The starting design was a 118-residue nanobody that sat against a mostly β-strand surface of CheW, a chemotaxis protein from Opitutae, and touched it with all three CDRs.

Target sequence: MSSQISQSGDTDSSPSIAGKFLTFLLGSESYGIEVPSIREIIRMQQITPVPKMPEHVRGVINLRGKVIPVIDLRIKLDLPSAEATDKTCVIVLDIKSESNESALLGIVVDAVEEVLNIESDQIEPSPTHLWRKLR

Starting nanobody: EVQLVESGGGLVQPGGSLRLSCTASGMSFFILSMGWYRQAPGNQRELAATINGAGKKYYADSVKGRFTISRDKNTVYLQMNSLKPEDTAVYYCHLNPILGGGDVEDYWGQGTQVTVSS

A model of the two together, with the target as the first chain:
Amino acid sequence: MSSQISQSGDTDSSPSIAGKFLTFLLGSESYGIEVPSIREIIRMQQITPVPKMPEHVRGVINLRGKVIPVIDLRIKLDLPSAEATDKTCVIVLDIKSESNESALLGIVVDAVEEVLNIESDQIEPSPTHLWRKLR
Amino acid sequence: EVQLVESGGGLVQPGGSLRLSCTASGMSFFILSMGWYRQAPGNQRELAATINGAGKKYYADSVKGRFTISRDKNTVYLQMNSLKPEDTAVYYCHLNPILGGGDVEDYWGQGTQVTVSS
Repeated sequence: MSSQISQSGDTDSSPSIAGKFLTFLLGSESYGIEVPSIREIIRMQQITPVPKMPEHVRGVINLRGKVIPVIDLRIKLDLPSAEATDKTCVIVLDIKSESNESALLGIVVDAVEEVLNIESDQIEPSPTHLWRKLR
Repeated sequence: EVQLVESGGGLVQPGGSLRLSCTASGMSFFILSMGWYRQAPGNQRELAATINGAGKKYYADSVKGRFTISRDKNTVYLQMNSLKPEDTAVYYCHLNPILGGGDVEDYWGQGTQVTVSS
């Protein structure tokens, strides 16, 4: 499981198939994230604010005893703000650091769509981001 | 553990209507998409309609304008109008959940027979 996640961030060298992606919305734009990076998806819930954090850090949530930081991807990407709806979700990601430690991170998105096999020409190149804008 | 309860099939004359429903229960996971596939005798199972987590709908060309998919939480509906003999098939409820650990699975109902015949 963890070895598959460690390889998910380098899709630029595969010209025919980029992989399986969960697609999601930020406003009217679609983005994708590789399925192996996803731990789970949960409905929007009350987030506990944490002082002295960057603006895009909404706070933390408690997921079955684990304290997980949650970021607002709209703010991180400098997109217009929006109110939560009944489609607003938190995607919980399993991220490996350079120190080989695994950490959980929640991202708030406007809606989740579906899982698709995405070809390399359907995504913008982004070697430094887990999420990618779709054409 | 996951149970899909389908209903609404039956025998109908050409030009008639049927409404299929499918309710998913027994879940500890998030359902991304739900939809309907159909299989006529001697054919492969084919998509009829699907609706994703954002509410976007997709229809096979053969049913566009006649079928309407909708979703309310864990229940998906297929309103089938202007039915033709070519719509005769077993209709299968389908859902795509994401399980814990990021596994994506296909879940299928038992199927419900739709027969369009004079």

With each chain numbered sequentially, CDR1 placed Phe30 against target Ile41, Arg43, Cys89 and Val112, and Leu32 against target Leu22, Val112, Glu114 and Val115. CDR2 residues Asn52, Gly53 and Ala54 hydrogen-bonded along the target's Val112–Glu114 strand. In CDR3, Ile98 met target Ile41, Gly102 bonded to the backbone of target Ile38, and Val104 rested on target Val115.

Nothing here was measured: the structures were computed, and every effect on binding was a prediction drawn from them.

The first step combined p.Phe30Ile, at the CDR1 ring covering the patch around target Ile41, with p.Gly53Tyr, at the glycine bonded to the backbone of target Glu113. The pair was predicted to bind worse. Ile30 reached only target Ile41 and Ile42, while Tyr53 lay against target Lys87 and Val112. Either thinner coverage of the patch or added bulk in CDR2 could have been responsible.

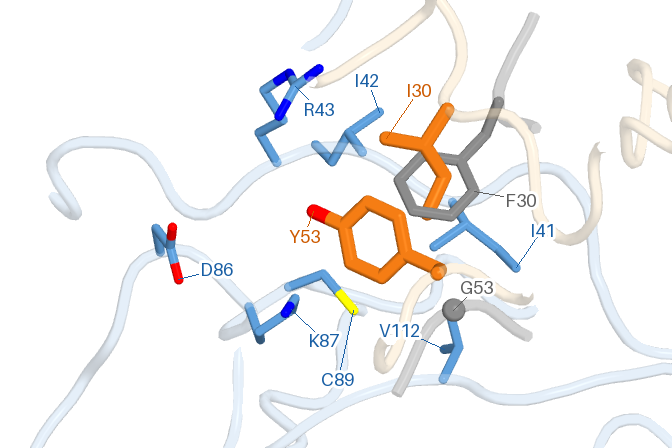
Mutations p.Phe30Ile and p.Gly53Tyr, with old side chains gray, new ones orange, and target residues including Ile41, Lys87 and Val112 blue. Here and below, any dashes link polar atoms that lie close in one sampled model; the text follows the consensus of the predictions, so the two can differ.

Next came p.Gly101Trp, at a CDR3 glycine that grazed target Ile38 and Arg39. Predicted binding was essentially unchanged, so glycine stayed. Trp101 leaned on Arg39 and made a backbone hydrogen bond to Ile38, but these extra contacts brought no evident benefit.

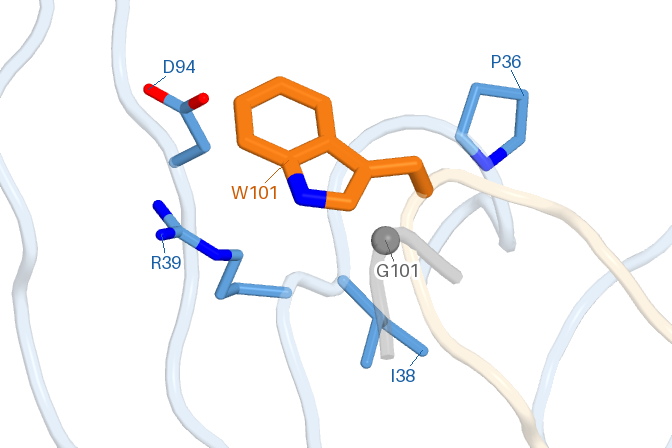
Mutation p.Gly101Trp beside target Pro36, Ile38 and Arg39.

With p.Gly53Phe, an aromatic ring went onto the CDR2 residue paired with target Glu113. The result was a large predicted loss. No reliable binding pose emerged, perhaps because there was too little room for a ring so near the target strand.

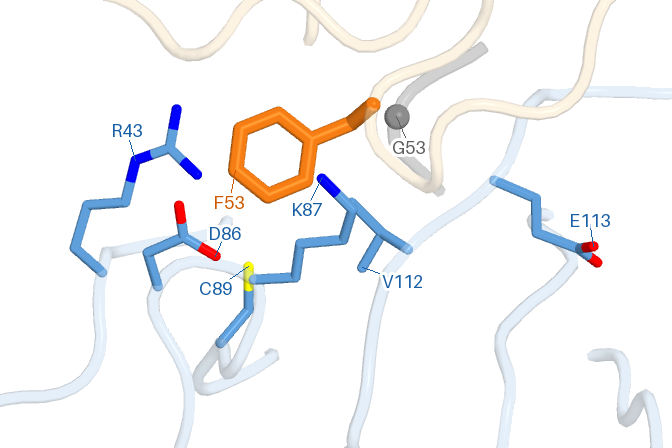
Mutation p.Gly53Phe overlaid on the baseline pose, with target Lys87, Val112 and Glu113.

One residue back, p.Asn52His replaced the asparagine that touched target Glu113 and hydrogen-bonded to Glu114. This was predicted to diminish binding sharply. The nanobody could not be placed with confidence, suggesting that an imidazole was a poor substitute for the compact amide.

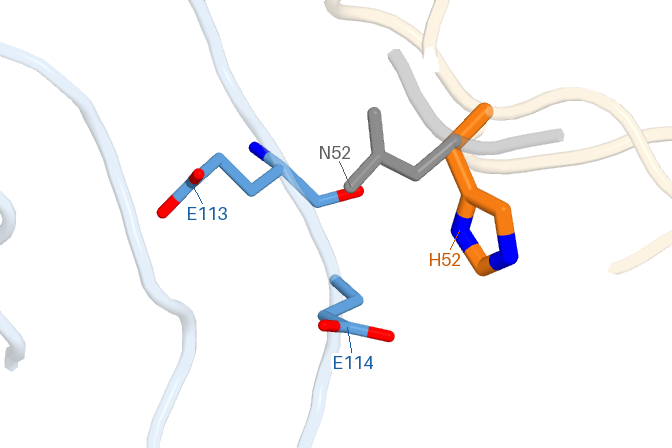
Mutation p.Asn52His with target Glu113 and Glu114.

The mutation p.Gly53Val put a branched aliphatic side chain at the backbone contact with target Glu113. It came out far behind in the prediction, with no dependable pose. Valine branches right next to the main chain, which may have crowded this close approach.

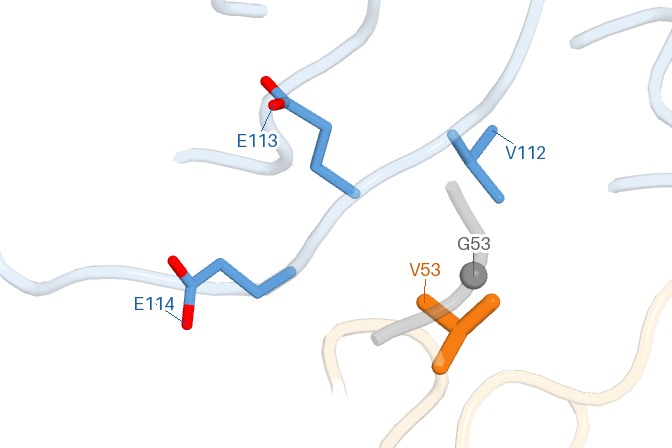
Mutation p.Gly53Val alongside target Val112, Glu113 and Glu114.

Another step paired p.Phe30Tyr, adding a hydroxyl to the ring on the target's Ile41 patch, with p.Gly53Tyr opposite target Glu113. This design was predicted to bind far worse. Tyr30 kept target Ile41 and Val112 but lost Arg43 and Cys89, while Tyr53 retained the backbone bond and touched Val112. The cost could not be assigned to either mutation alone.

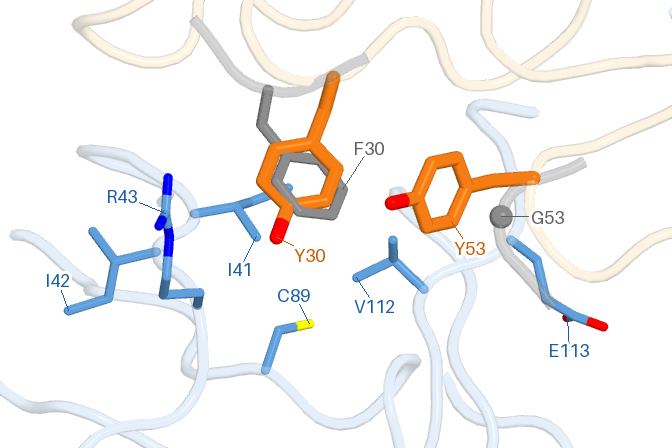
Mutations p.Phe30Tyr and p.Gly53Tyr among target Ile41, Arg43, Cys89, Val112 and Glu113.

Then p.Ala54Ile enlarged the CDR2 alanine whose backbone bonded to target Val112. A large predicted loss followed, and the binding pose became uncertain. The bigger side chain plausibly interfered with the pairing of the two backbones.

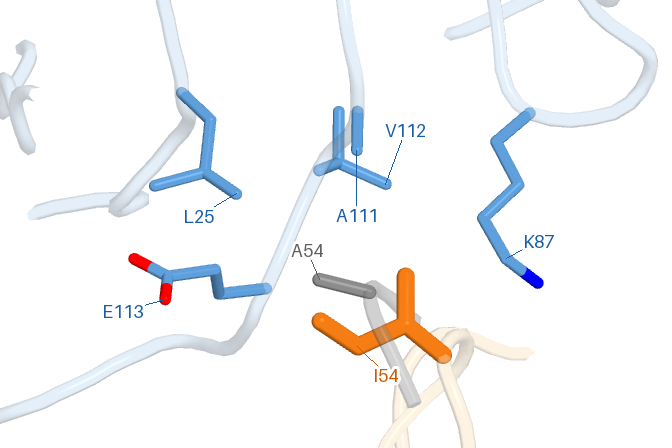
Mutation p.Ala54Ile near target Ala111, Val112 and Glu113.

In p.Asn52Phe, the amide facing target Glu113 and Glu114 gave way to a nonpolar ring. The variant fell far behind the baseline in the prediction. There was no trustworthy pose to inspect, but a bulky side chain unable to donate a hydrogen bond seemed ill suited to two glutamates.

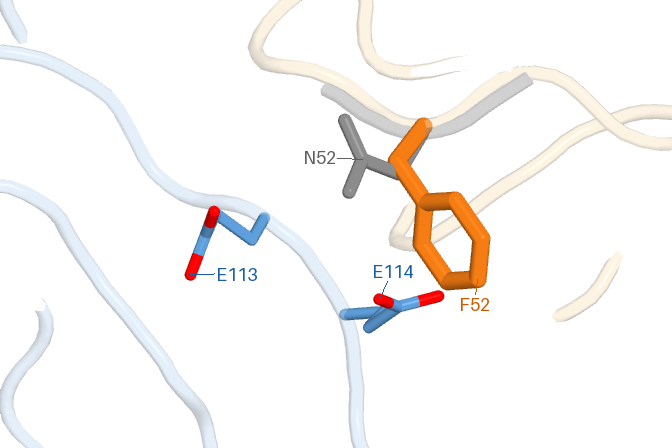
Mutation p.Asn52Phe overlaid on the baseline pose, with target Glu113 and Glu114.

Two CDR3 mutations came together: p.Ile98Leu, at the contact with target Ile41, and p.Gly100Ser, at a residue just brushing target Arg39. They gave a predicted gain and became the new baseline. Leu98 still met Ile41, and Ser100 still only skimmed Arg39, so the contacts did not explain the gain or show which mutation mattered.

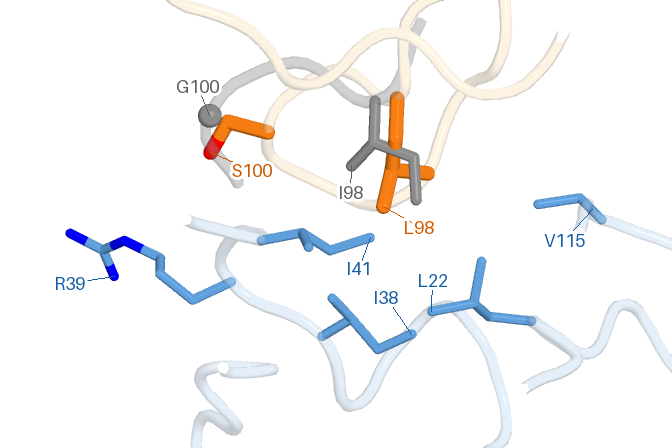
Mutations p.Ile98Leu and p.Gly100Ser with target Ile38, Arg39 and Ile41.

On that background, p.Gly53Ala added a methyl group to the residue bonded to target Glu113. It was predicted to boost binding and was carried forward. Ala53 nestled against target Val112, although its backbone bond disappeared and binder Leu32 and Asn52 lost contact with target Glu114. A methyl apparently fitted a space too tight for valine or a ring to occupy comfortably.

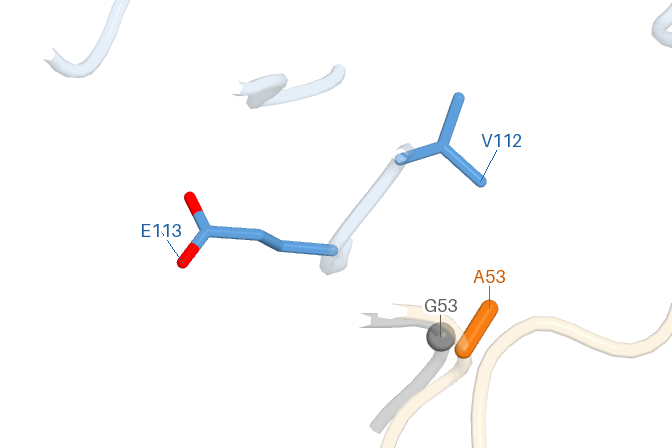
Mutation p.Gly53Ala next to target Val112 and Glu113.

In CDR1, p.Ser33Ala removed a hydroxyl from a residue with no consistent target contact. The design came out behind in the prediction. Ala33 did not engage the target either, but neighboring Leu32 lost target Val115, hinting that the serine helped position the loop.

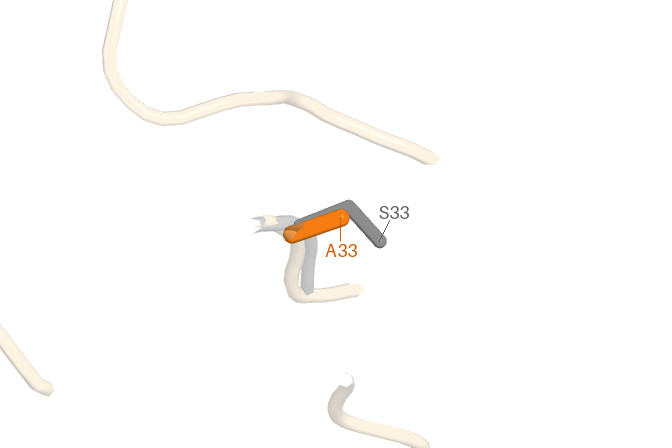
Mutation p.Ser33Ala, with no target residue near enough to draw.

The step p.Tyr58Trp enlarged a CDR2 aromatic that lightly touched target Glu114. The prediction was about level, and tyrosine was retained. Trp58 found no stable partner, and binder Ala53 lost its contact with target Val112 without an apparent penalty.

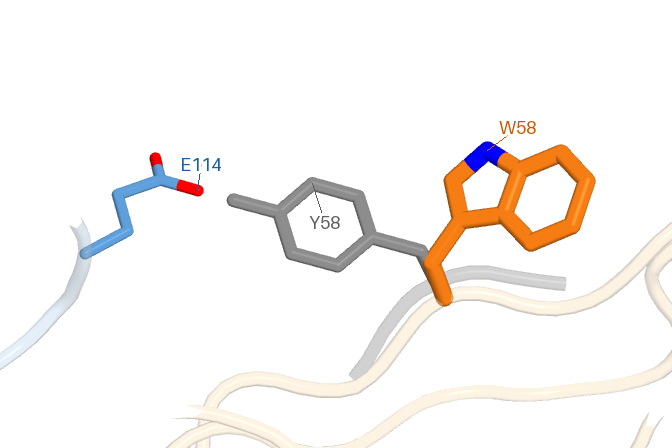
Mutation p.Tyr58Trp and target Glu114.

Back in CDR3, p.Asp103Pro replaced an aspartate in marginal contact with target Lys20. This was predicted to diminish binding greatly. Pro103 made no lasting contact, though binder Tyr58 and Ser100 gained hydrogen bonds to target Glu114 and Arg39, respectively. Proline may have strained the loop, or the negative charge near the lysine may have mattered.

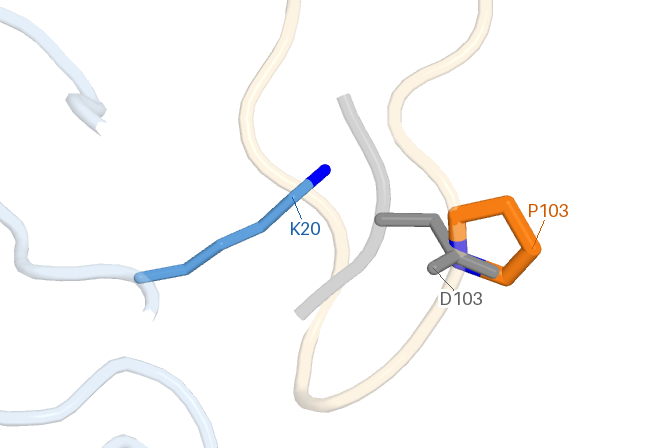
Mutation p.Asp103Pro and target Lys20.

The mutation p.Ser100Pro changed a CDR3 serine that had no regular target partner in this baseline. It produced a predicted loss. Pro100 also lacked a partner, while binder Ala54 picked up target Glu113. The contacts offered no clear cause, though a restricted loop backbone was one possibility.

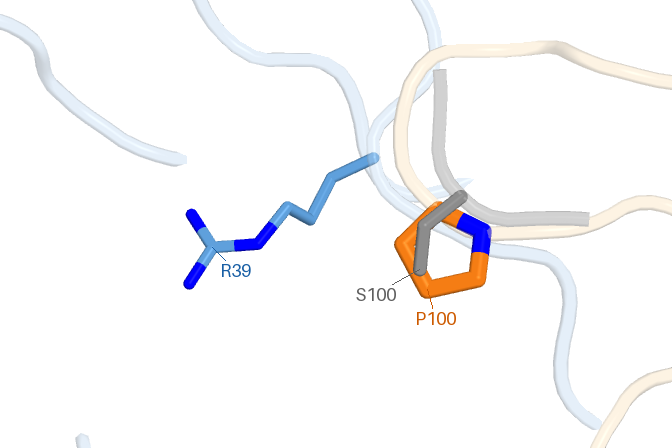
Mutation p.Ser100Pro near target Arg39.

In CDR2, p.Asn52Lys and p.Lys56His changed one residue that rested on target Glu113 and another that only grazed it. Together they were predicted to bind much worse. Lys52 formed a salt bridge with target Glu114, His56 had no steady partner, and the nanobody shifted, making new CDR3 contacts with target Arg39 and Glu40. The charge pairing may have come at the expense of overall fit, but neither mutation was tested alone.

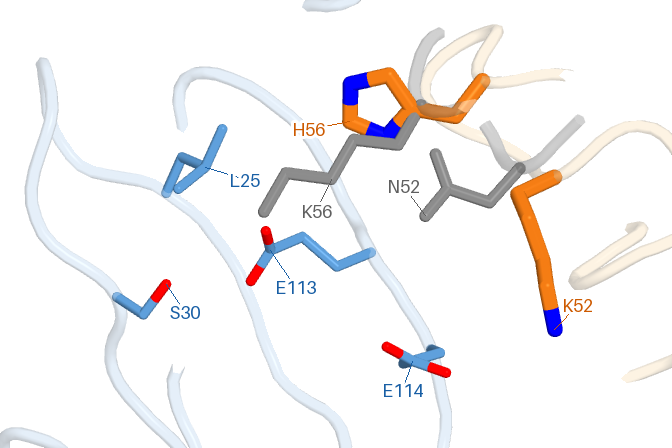
Mutations p.Asn52Lys and p.Lys56His with target Leu25, Ser30, Glu113 and Glu114.

With p.Pro97Ala, CDR3 lost a proline that made no sustained target contact. The variant came out ahead in the prediction and became the baseline. Ala97 did not engage the target either, yet binder Asn52 regained its packing and hydrogen bond with target Glu114, and Ala53 bonded to the backbone of target Glu113. A freer CDR3 may have let CDR2 settle more closely.

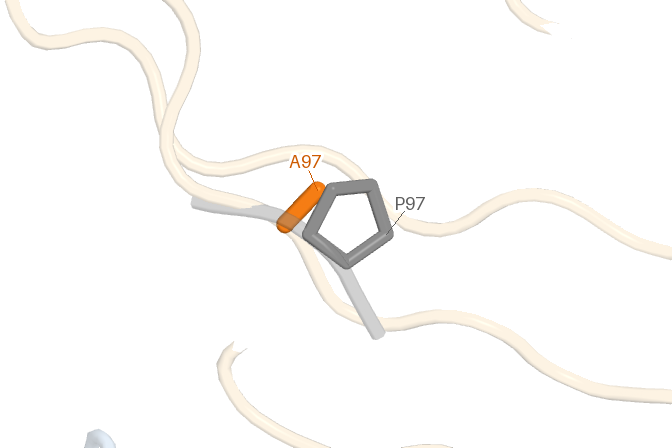
Mutation p.Pro97Ala, with no target residue within drawing range.

The mutation p.Val104Ile added one carbon to the CDR3 side chain resting on target Val115. It was predicted to bind worse. Ile104 kept Val115 and also reached target Val35, but binder Leu32 lost Val115 and Leu98 lost target Ile38. The extra reach seemed to disturb neighboring hydrophobic contacts.

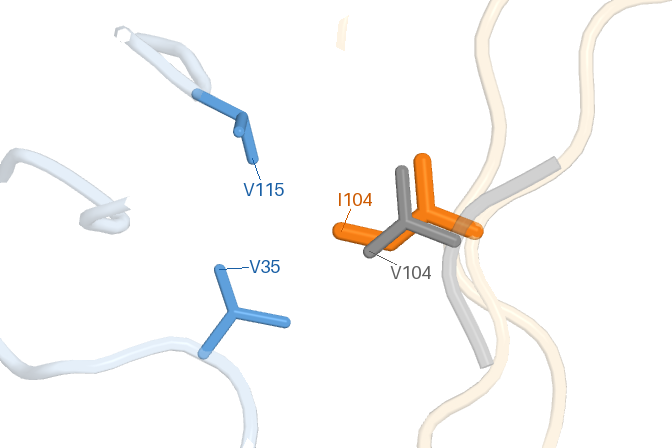
Mutation p.Val104Ile with target Val35 and Val115.

The best design overall carried p.Gly53Ala, p.Pro97Ala, p.Ile98Leu and p.Gly100Ser. It was predicted to bind far better than the starting nanobody, and its interface was modelled with confidence.

Final nanobody: EVQLVESGGGLVQPGGSLRLSCTASGMSFFILSMGWYRQAPGNQRELAATINAAGKKYYADSVKGRFTISRDKNTVYLQMNSLKPEDTAVYYCHLNALLSGGDVEDYWGQGTQVTVSS

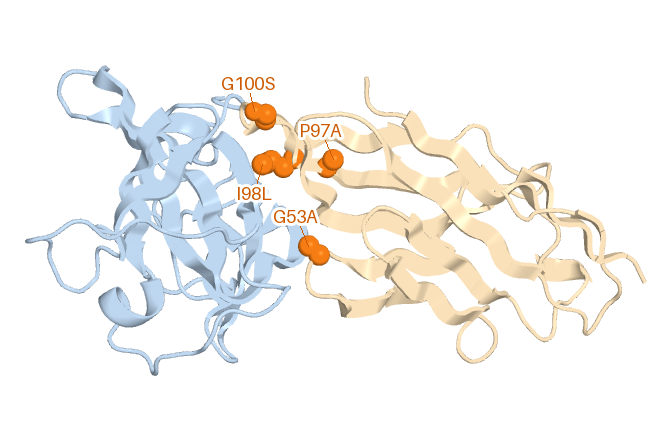
The whole final complex, with the target pale blue, the binder pale orange, and side chains that differ from the start as orange spheres.

For this target, the predictions favored hydrophobic side chains on the nonpolar patches, combined with close backbone pairing. In the final model, binder Phe30 covered target Ile41, Cys89 and Val112, Leu32 and Val104 shared target Val115, and Leu98 lay across target Ile38, Glu40 and Ile41. Binder Gly101 and Gly102 paired with the backbone of target Arg39, while Ser100 hydrogen-bonded to target Glu40 and Arg64.

Along the target's Val112–Glu114 strand, the predictions favored compact binder residues: asparagine at 52, which joined Tyr58 in bonding to target Glu114, and alanines at 53 and 54, which made backbone bonds. They also preferred serine at binder position 33 and alanine at 97, though neither steadily touched the target. They disfavored larger residues at binder positions 52–54, isoleucine at 104, and proline at 97, 100 or 103, even where the variant gained new contacts.